Nanobody design against the CRISPR protein Csm2

The target is Csm2, a small subunit of type III-A CRISPR interference complexes. The site is a largely helical surface near the C-terminal end of the sequence shown, with a mix of aromatic and charged side chains.

Target sequence: MSNGGLPKIVFWADEKAEMINPDLFSTVAEAWAKKIKEVGKIAKDKNKISQIRKFYDEVLLFSDRVKNEDQFKKMLPYLKMLNAKAAYADGRNHITKEFKDFIQDCVSLVNTKKDFDIFVKFFEAFMGFYRYYDELFDRRMRR

Starting nanobody: QVQLQESGGGLVQPGGSLRLSCAASGTTYLSPVLGWYRQAPGKERELVASILSDGRTIYAESVEGRFTISRDNVKNTLYLQMNSLKPEDTAMYYCRDFFRDSWGQGTQVTVSS

Structure prediction before any mutation:
């Protein structure tokens, strides 16, 4: 049974073989982006793209600074602070639980530089779909 | 870095057709989500059509049945076939890459007798 209709976030299909989950950057990213946008609209316009972007921009800043495993290990405590930042944003009614869970689930999976690189790409895919659904929910669009 | 360049705009009479192209350079493949926008003078830019890598498409009500969006992943090109053009379709047309959050420079479409 899926967790509220959302696919489980799993980075690796086979970590030892360095095989990334083939659905991560497509089906999984899209499903989470769509859901987080949907619930934000229902919750009086929470999860505004400007709020979501703040988290993505911070991950990009970490990515620019972290080039190897040693730098990653030094960065990891600050990456985990995203959990506190999400809790703060949730407490201020800027984001919904679903986005807080997205952050917590992703951060919990990041234990190596390779995991972090996947997280950066996954968040990028999420943002692409998020921008798309942000546009669709504000427009008169037909299929 | 990825750059988008539109082409195919021009002057056409009502009822005519045009095919817009958006070429992506600096990449070996097109973004999973692409779209065409348009902006008439004094108006906000609006989404006209979008297409996903799996072929799903969505159209604005104002162009449904007249415009067709498509993508060619081999040529890295996004297209907009515009049929039965009307004066109200006059605008600068832009392509957008939703993943890279990037835009082309635009191509002008003018529908006038």
């Amino acid at each position: 049974m899926s967790n509220g209709g959302l696919p489980k976030i799993v980075f690796w299909a086979d970590e030892k073989a360095e095989m990334i989950n083939p659905d991560l950057f497509s089906t999984v990213a899209e499903a989470w982006a769509k859901k987080i946008k949907e619930v934000g609209k229902i919750a009086k316009d929470k999860n505004k793209i400007s709020q979501i972007r703040k988290f993505y921009d911070e991950v990009l800043l970490f990515s620019d600074r972290v080039k190897n495993e040693d730098q990653f290990k030094k960065m990891l405590p600050y990456l985990k602070m995203l959990n506190a930042k999400a809790a703060y944003a949730d407490g201020r009614n800027h984001i919904t639980k679903e986005f807080k869970d997205f952050i917590q689930d992703c951060v919990s999976l990041v234990n190596t530089k390779k995991d972090f690189d996947i997280f950066v790409k996954f968040f990028e895919a999420f943002m692409g779909f998020y921008r798309y659904y942000d546009e669709l929910f504000d427009r008169r669009m037909r299929r | 870095q990825v750059q988008l360049q539109e082409s195919g705009g021009g002057l056409v009479q009502p009822g005519g057709s045009l095919r817009l192209s958006c070429a992506a350079s600096g990449t070996t493949y097109l973004s999973p989500v692409l779209g065409w926008y348009r902006q008439a003078p004094g108006k906000e830019r609006e989404l006209v059509a979008s297409i996903l890598s799996d072929g799903r498409t969505i159209y604005a009500e104002s162009v449904e049945g007249r415009f067709t969006i498509s993508r060619d992943n081999v040529k890295n090109t996004l297209y907009l076939q515009m049929n039965s053009l009307k004066p109200e379709d006059t605008a600068m047309y832009y392509c957008r890459d939703f993943f890279r959050d990037s835009w082309g420079q635009g191509t002008q479409v003018t529908v006038s007798s």

Residues are numbered sequentially along each chain, not by an antibody scheme. All structures here are computed, and each mutation's effect is judged from how a predictive model rates the interface, with nothing measured. Mutations are always in the nanobody, and each candidate is built on and compared with the incumbent, the best design so far.

1. L52F/R56K/R96S/F98A ranks far lower than the starting design. In the incumbent, CDR2 residue L52 rests on target Y132, and R56 forms a salt bridge with target E30. In CDR3, F98 lies against target R131 and Y132, while R96 only grazes the target. The candidate cannot be placed reliably, and the blame cannot be assigned to any one mutation.

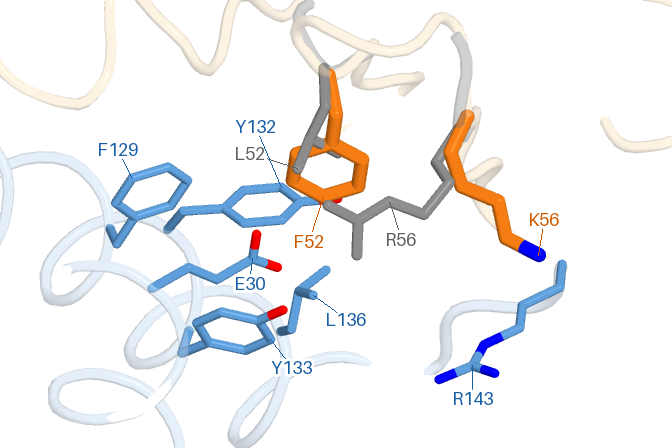
L52F and R56K laid onto the earlier pose near target E30 and Y132, with old side chains gray, new ones orange and target residues blue. Only one of the repeated predictions is pictured each time, with dashes for its possible hydrogen bonds; the text counts only contacts that most of the models share.

2. With S50G/I58Y/F98Y/F99W, the modelled interface deteriorates. Glycine at CDR2 position 50 gives up serine's hydrogen bond to target Y132, while Y58 and Y98 keep their predecessors' contacts. In CDR3, W99 shifts from target G128 and F129 toward F25 and E124, gaining a hydrogen bond to E124 but losing the backbone one to R131. Either lost bond could contribute.

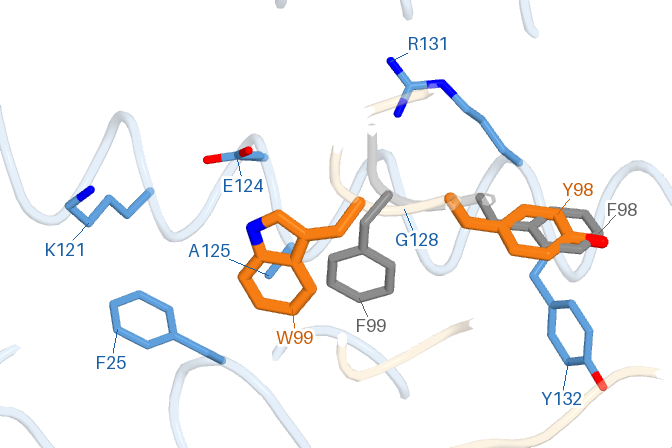
F99W and F98Y with target F25, E124, G128, R131 and Y132.

3. L52V/T57H/Y59R/F99L drops far below the incumbent, with no dependable binding geometry. CDR2 residues T57 and Y59 have no steady contact to lose, whereas L52 covers target Y132 and F99 sits on target A125, G128 and F129. Shrinking both hydrophobic side chains may loosen the fit, though neither change is isolated.

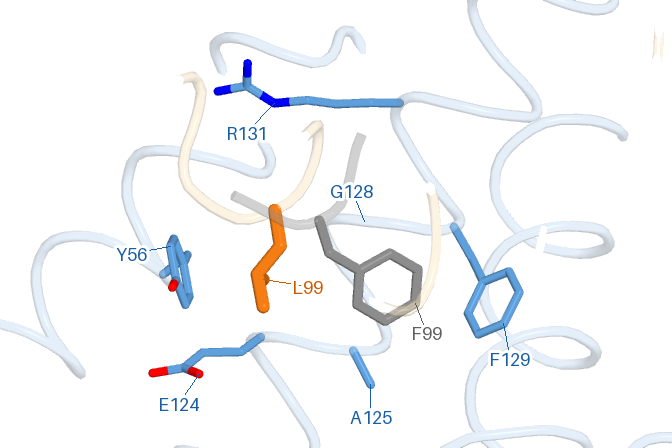
F99L beside target E124, A125, G128, F129 and R131.

4. Y59F leaves the ranking essentially unchanged. The tyrosine makes no steady target contact, so its hydroxyl seems dispensable. F59 shows a backbone-to-backbone hydrogen bond with target R142, which brings no evident gain, and the starting design stays.

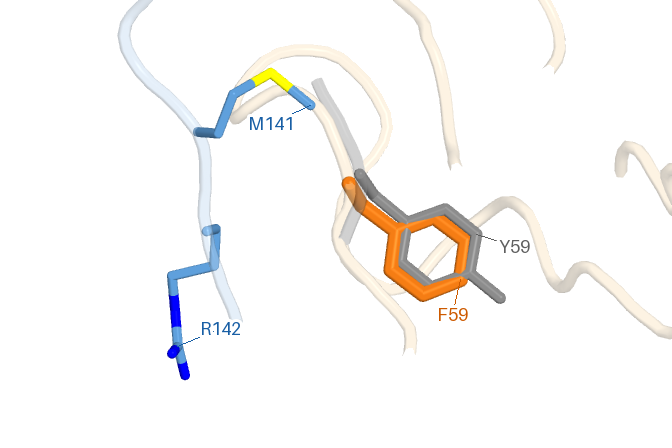
Y59F next to target M141 and R142.

5. L52W ranks much lower. Leucine fits against the ring of target Y132, while the tryptophan variant has no trustworthy pose. The likely reading is that the space suits a medium aliphatic side chain and cannot take a bulky indole.

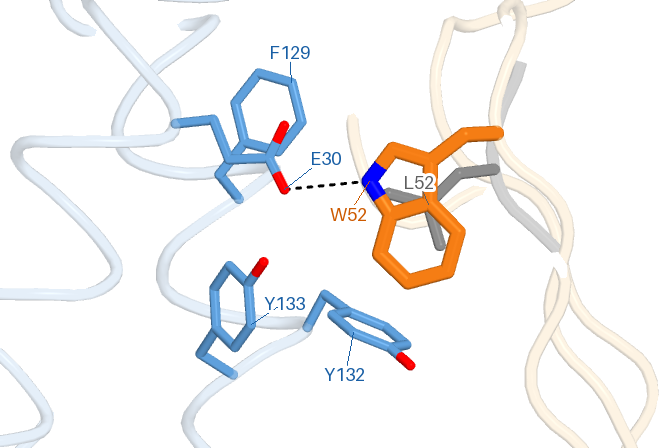
L52W among target E30, F129, Y132 and Y133.

6. F98D makes the modelled interface deteriorate sharply, and the docking becomes uncertain. Phenylalanine lies against target R131 and Y132, with a backbone hydrogen bond to R131. An aspartate might seem a good partner for arginine, but it probably cannot replace the ring's broad nonpolar surface.

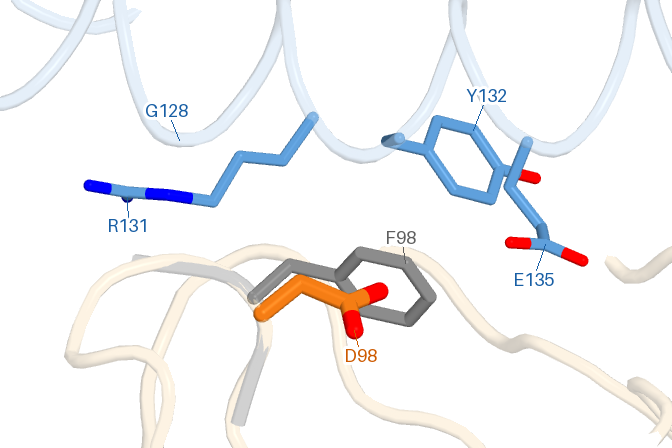
F98D laid onto the earlier pose, with target G128, R131, Y132 and E135.

7. D101E ranks about level with the incumbent and is not kept. This CDR3 aspartate rests against target R131 and forms a salt bridge with it. The longer glutamate does the same and also reaches target R53, so either acid appears to serve, with no reward for the extra pairing.

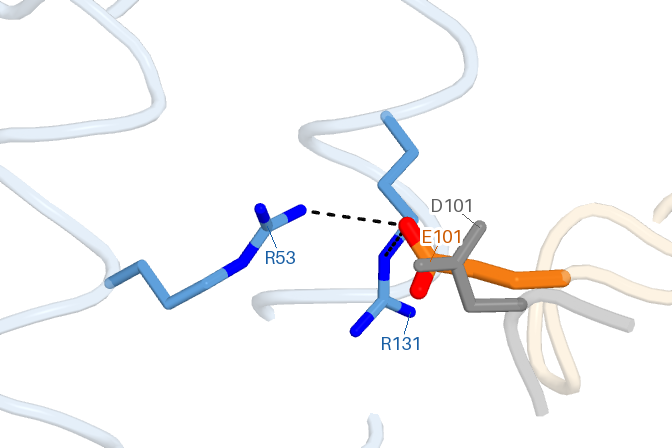
D101E with target R53 and R131.

8. For F98G, the ranking falls a long way. Glycine removes the ring that meets target R131 and Y132, and no convincing complex emerges. Since this happens without any added charge, the missing ring is a plausible common cause here and in F98D.

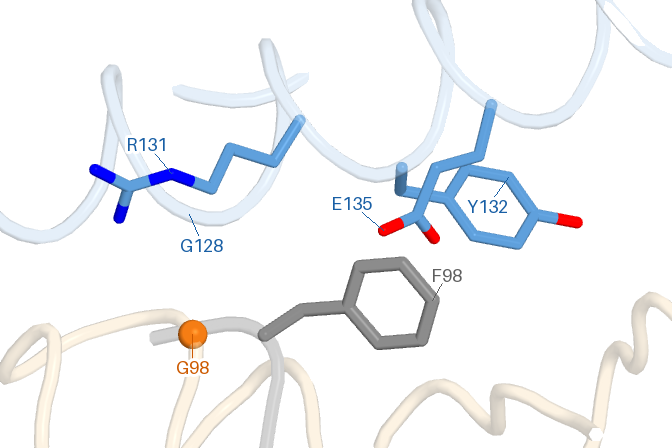
F98G near target G128, R131, Y132 and E135.

9. R56I ranks far lower. Isoleucine cannot reproduce arginine's salt bridge to target E30, and the model no longer settles on a pose. That charge pair may help fix the position of CDR2.

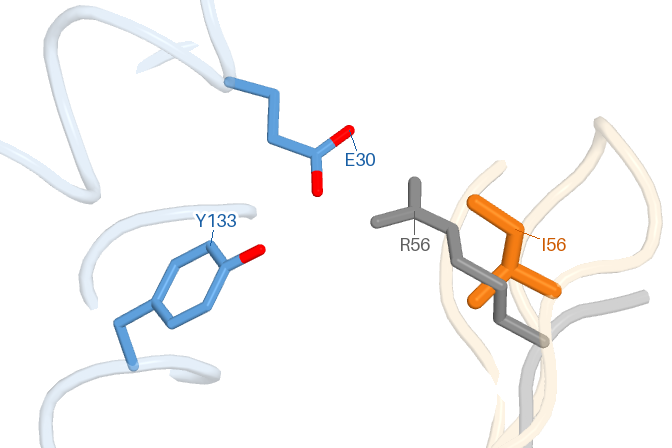
R56I with target E30 and Y133.

10. Under S50T/I58M/Y59N/D101G, the modelled interface deteriorates. T50 preserves the hydrogen bond to target Y132, M58 still meets target L136, and N59 merely brushes target R140. The clearest loss is at G101, which gives up the salt bridge to target R131. It is the natural suspect, although it is not tested alone.

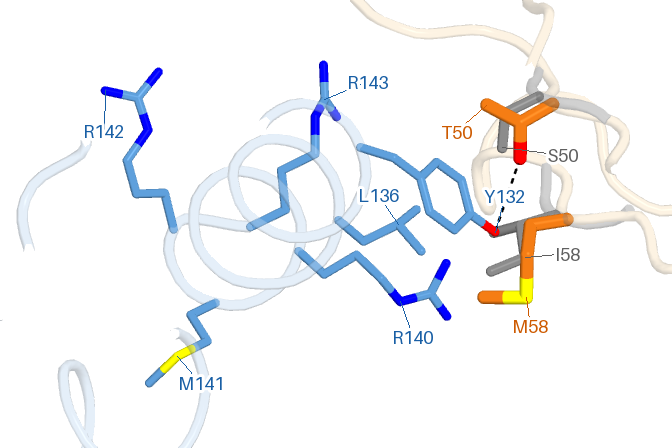
I58M and S50T with target Y132, L136 and R140 to R143.

11. R56K comes out much lower than the incumbent. Lysine keeps the positive charge but makes no steady contact, so the salt bridge to target E30 disappears. Arginine's greater reach and its flat, hydrogen-bonding guanidinium group seem to matter beyond charge alone.

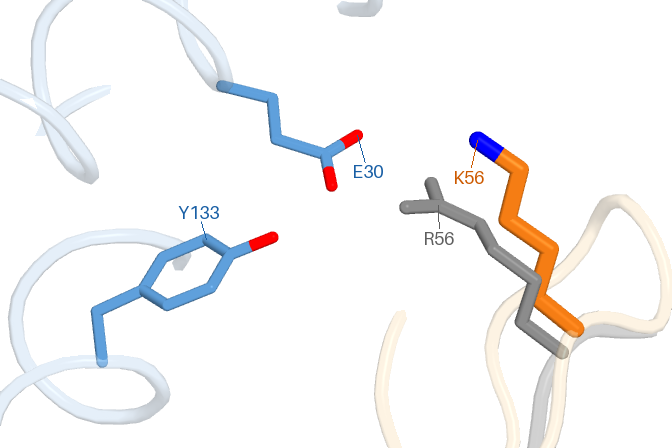
R56K alongside target E30 and Y133.

12. S50N/L52V/I58L/D101G also ranks far lower, and its placement is unreliable. The mutations alter the residues that meet target Y132 (S50 and L52), L136 (I58) and R131 (D101). L52V and D101G have each appeared in a lower-ranked combination already, but their individual effects remain unknown.

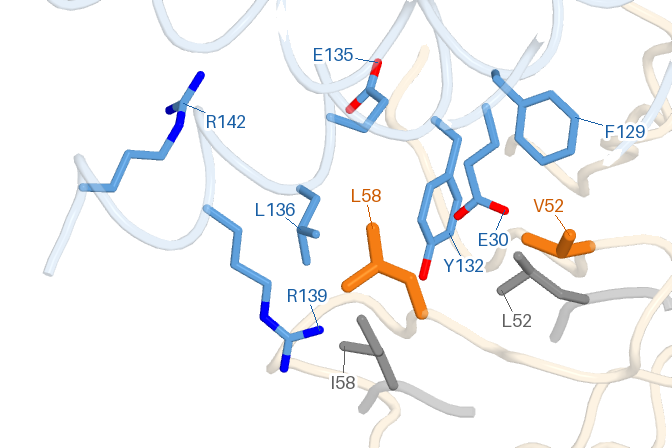
I58L and L52V with target F129, Y132, L136 and R139.

13. With I58D, the modelled interface improves, and this candidate becomes the incumbent. Isoleucine offers only nonpolar contact with target L136. Aspartate still touches that leucine and adds salt bridges to target R139 and R140. Those neighbouring arginines make a positive patch, which likely explains why an acid suits this spot.

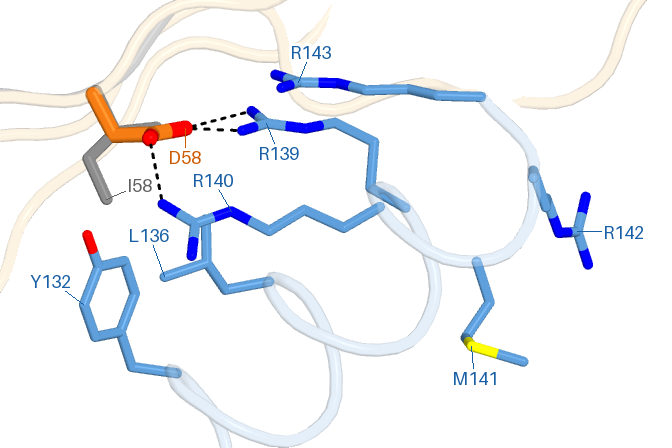
I58D with target L136, R139, R140 and their neighbours.

14. Y29I/V33I/S53G/F99I ranks higher and is carried forward whole. In CDR1, the larger I33 keeps valine's contacts with target F129 and Y132 and adds G128. I99 trades target F129 for E124, retaining A125, G128 and the backbone hydrogen bond to R131. Nanobody positions 29 and 53 have no steady contact before or after. The isoleucines may fit the helix more closely around G128, which has no side chain in the way, but no single mutation can take the credit.

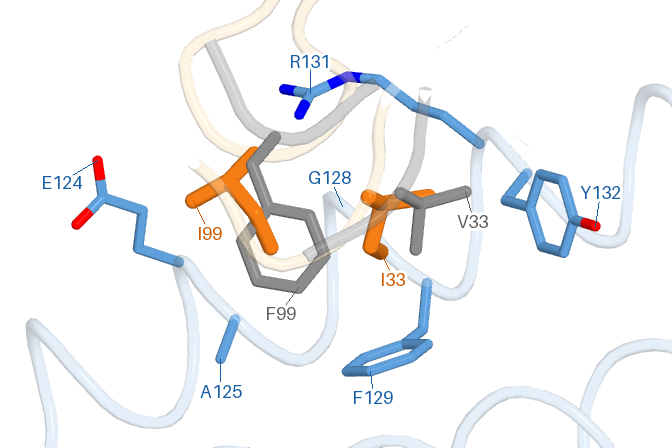
F99I and V33I against target E124, A125, G128, F129, R131 and Y132.

15. R56P ranks lower than this incumbent. Proline makes no steady contact, the salt bridge to target E30 is gone, and nanobody I99 also loses touch with target A125. The drop is smaller than for isoleucine or lysine, perhaps because the rest of the interface has since improved.

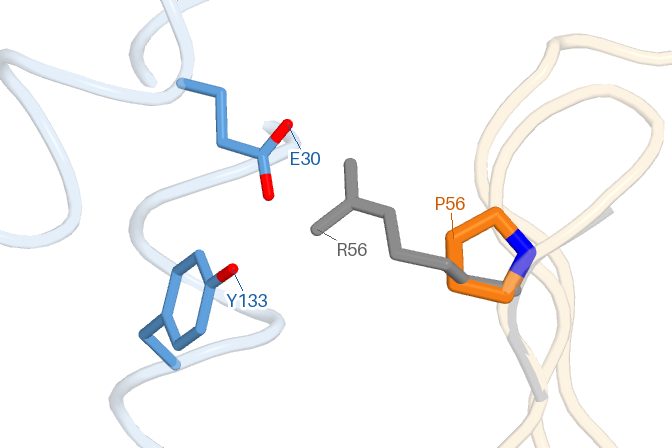
R56P near target E30 and Y133.

16. R100S makes no real difference to the ranking and is not adopted. Although position 100 sits between contacting residues in CDR3, neither arginine nor serine engages the target steadily, which fits the flat result.

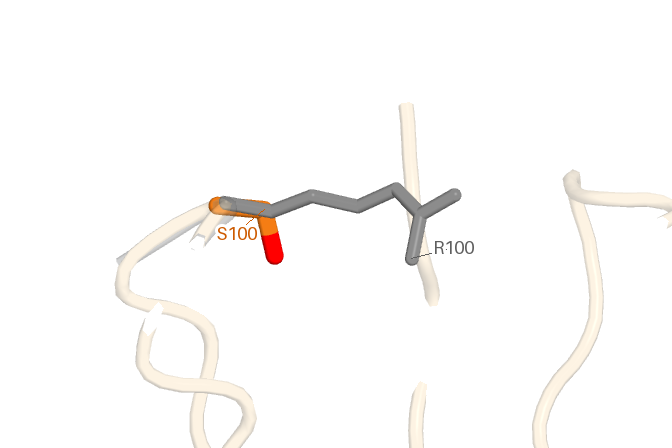
R100S, with no target residue close enough to draw.

17. P32G improves the modelled interface and gives a new incumbent. Neither residue at this CDR1 position makes steady contact, and nanobody I99 loses its contact with target A125, so the contacts do not explain the gain. Possibly a more flexible backbone helps the adjacent I33 settle.

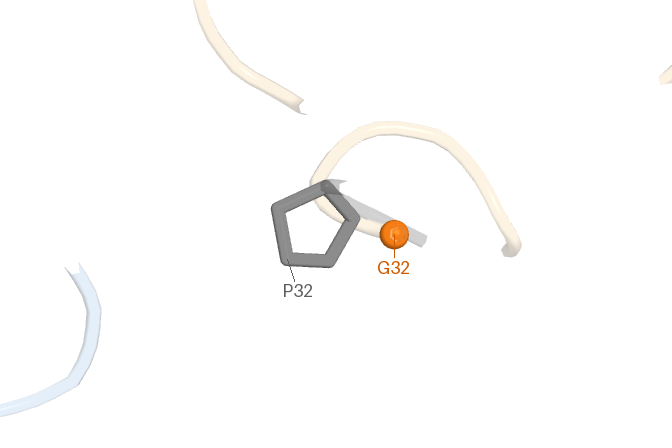
P32G, with no target residue within drawing range.

18. Y59F, tried on this background, ranks about the same and is not kept. Both rings only skim target R139. The salt bridge between nanobody framework residue E44 and target R142 disappears without evident cost, suggesting that it is peripheral.

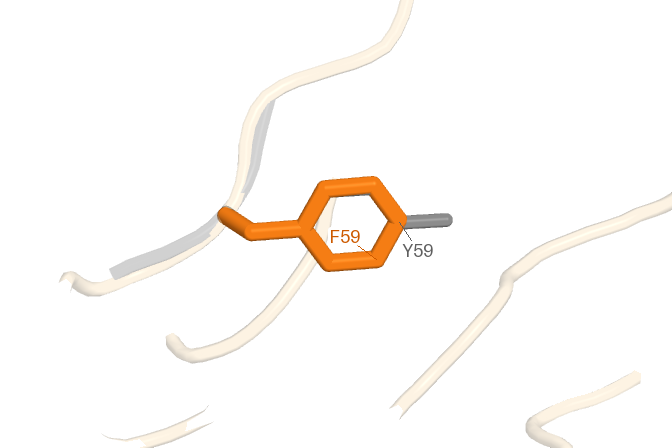
Y59F, with no target residue near enough to show.

The best design overall is candidate 17, carrying Y29I/P32G/V33I/S53G/I58D/F99I. It ranks far higher than the start, and its interface is predicted with confidence.

Final nanobody: QVQLQESGGGLVQPGGSLRLSCAASGTTILSGILGWYRQAPGKERELVASILGDGRTDYAESVEGRFTISRDNVKNTLYLQMNSLKPEDTAMYYCRDFIRDSWGQGTQVTVSS

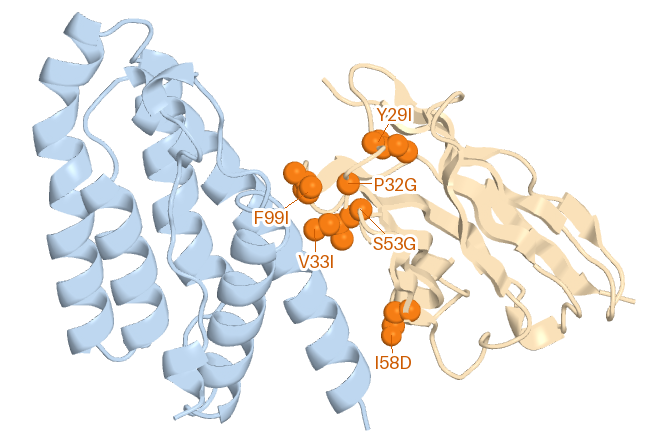
The whole final complex, with the target pale blue, the nanobody pale orange and side chains that differ from the start as orange spheres.

For this target, the predictions favor a hydrophobic centre over target G128, F129 and Y132, surrounded by matched charges. At that centre the nanobody has an aromatic ring at 98, a leucine at 52 and a small hydroxyl side chain at 50 to hydrogen-bond with target Y132. Isoleucines at 33 and 99 fit well, though they are supported only as part of a combination. Nanobody framework residues Y37 and L47 meet target E135, but are never varied.

Around the centre, the favored residues are arginine at 56 for target E30, aspartate at 58 for target R139 and R140, and either acid at 101 for target R131. Glycine is preferred to proline at 32, while the substitutions tested alone at 59 and 100 matter little. The predictions argue against removing the ring at 98, putting tryptophan at 52, or replacing R56, even with lysine. Combinations that strip the acid from 101 or the hydroxyl from 50 also rank lower, so both groups are safer kept.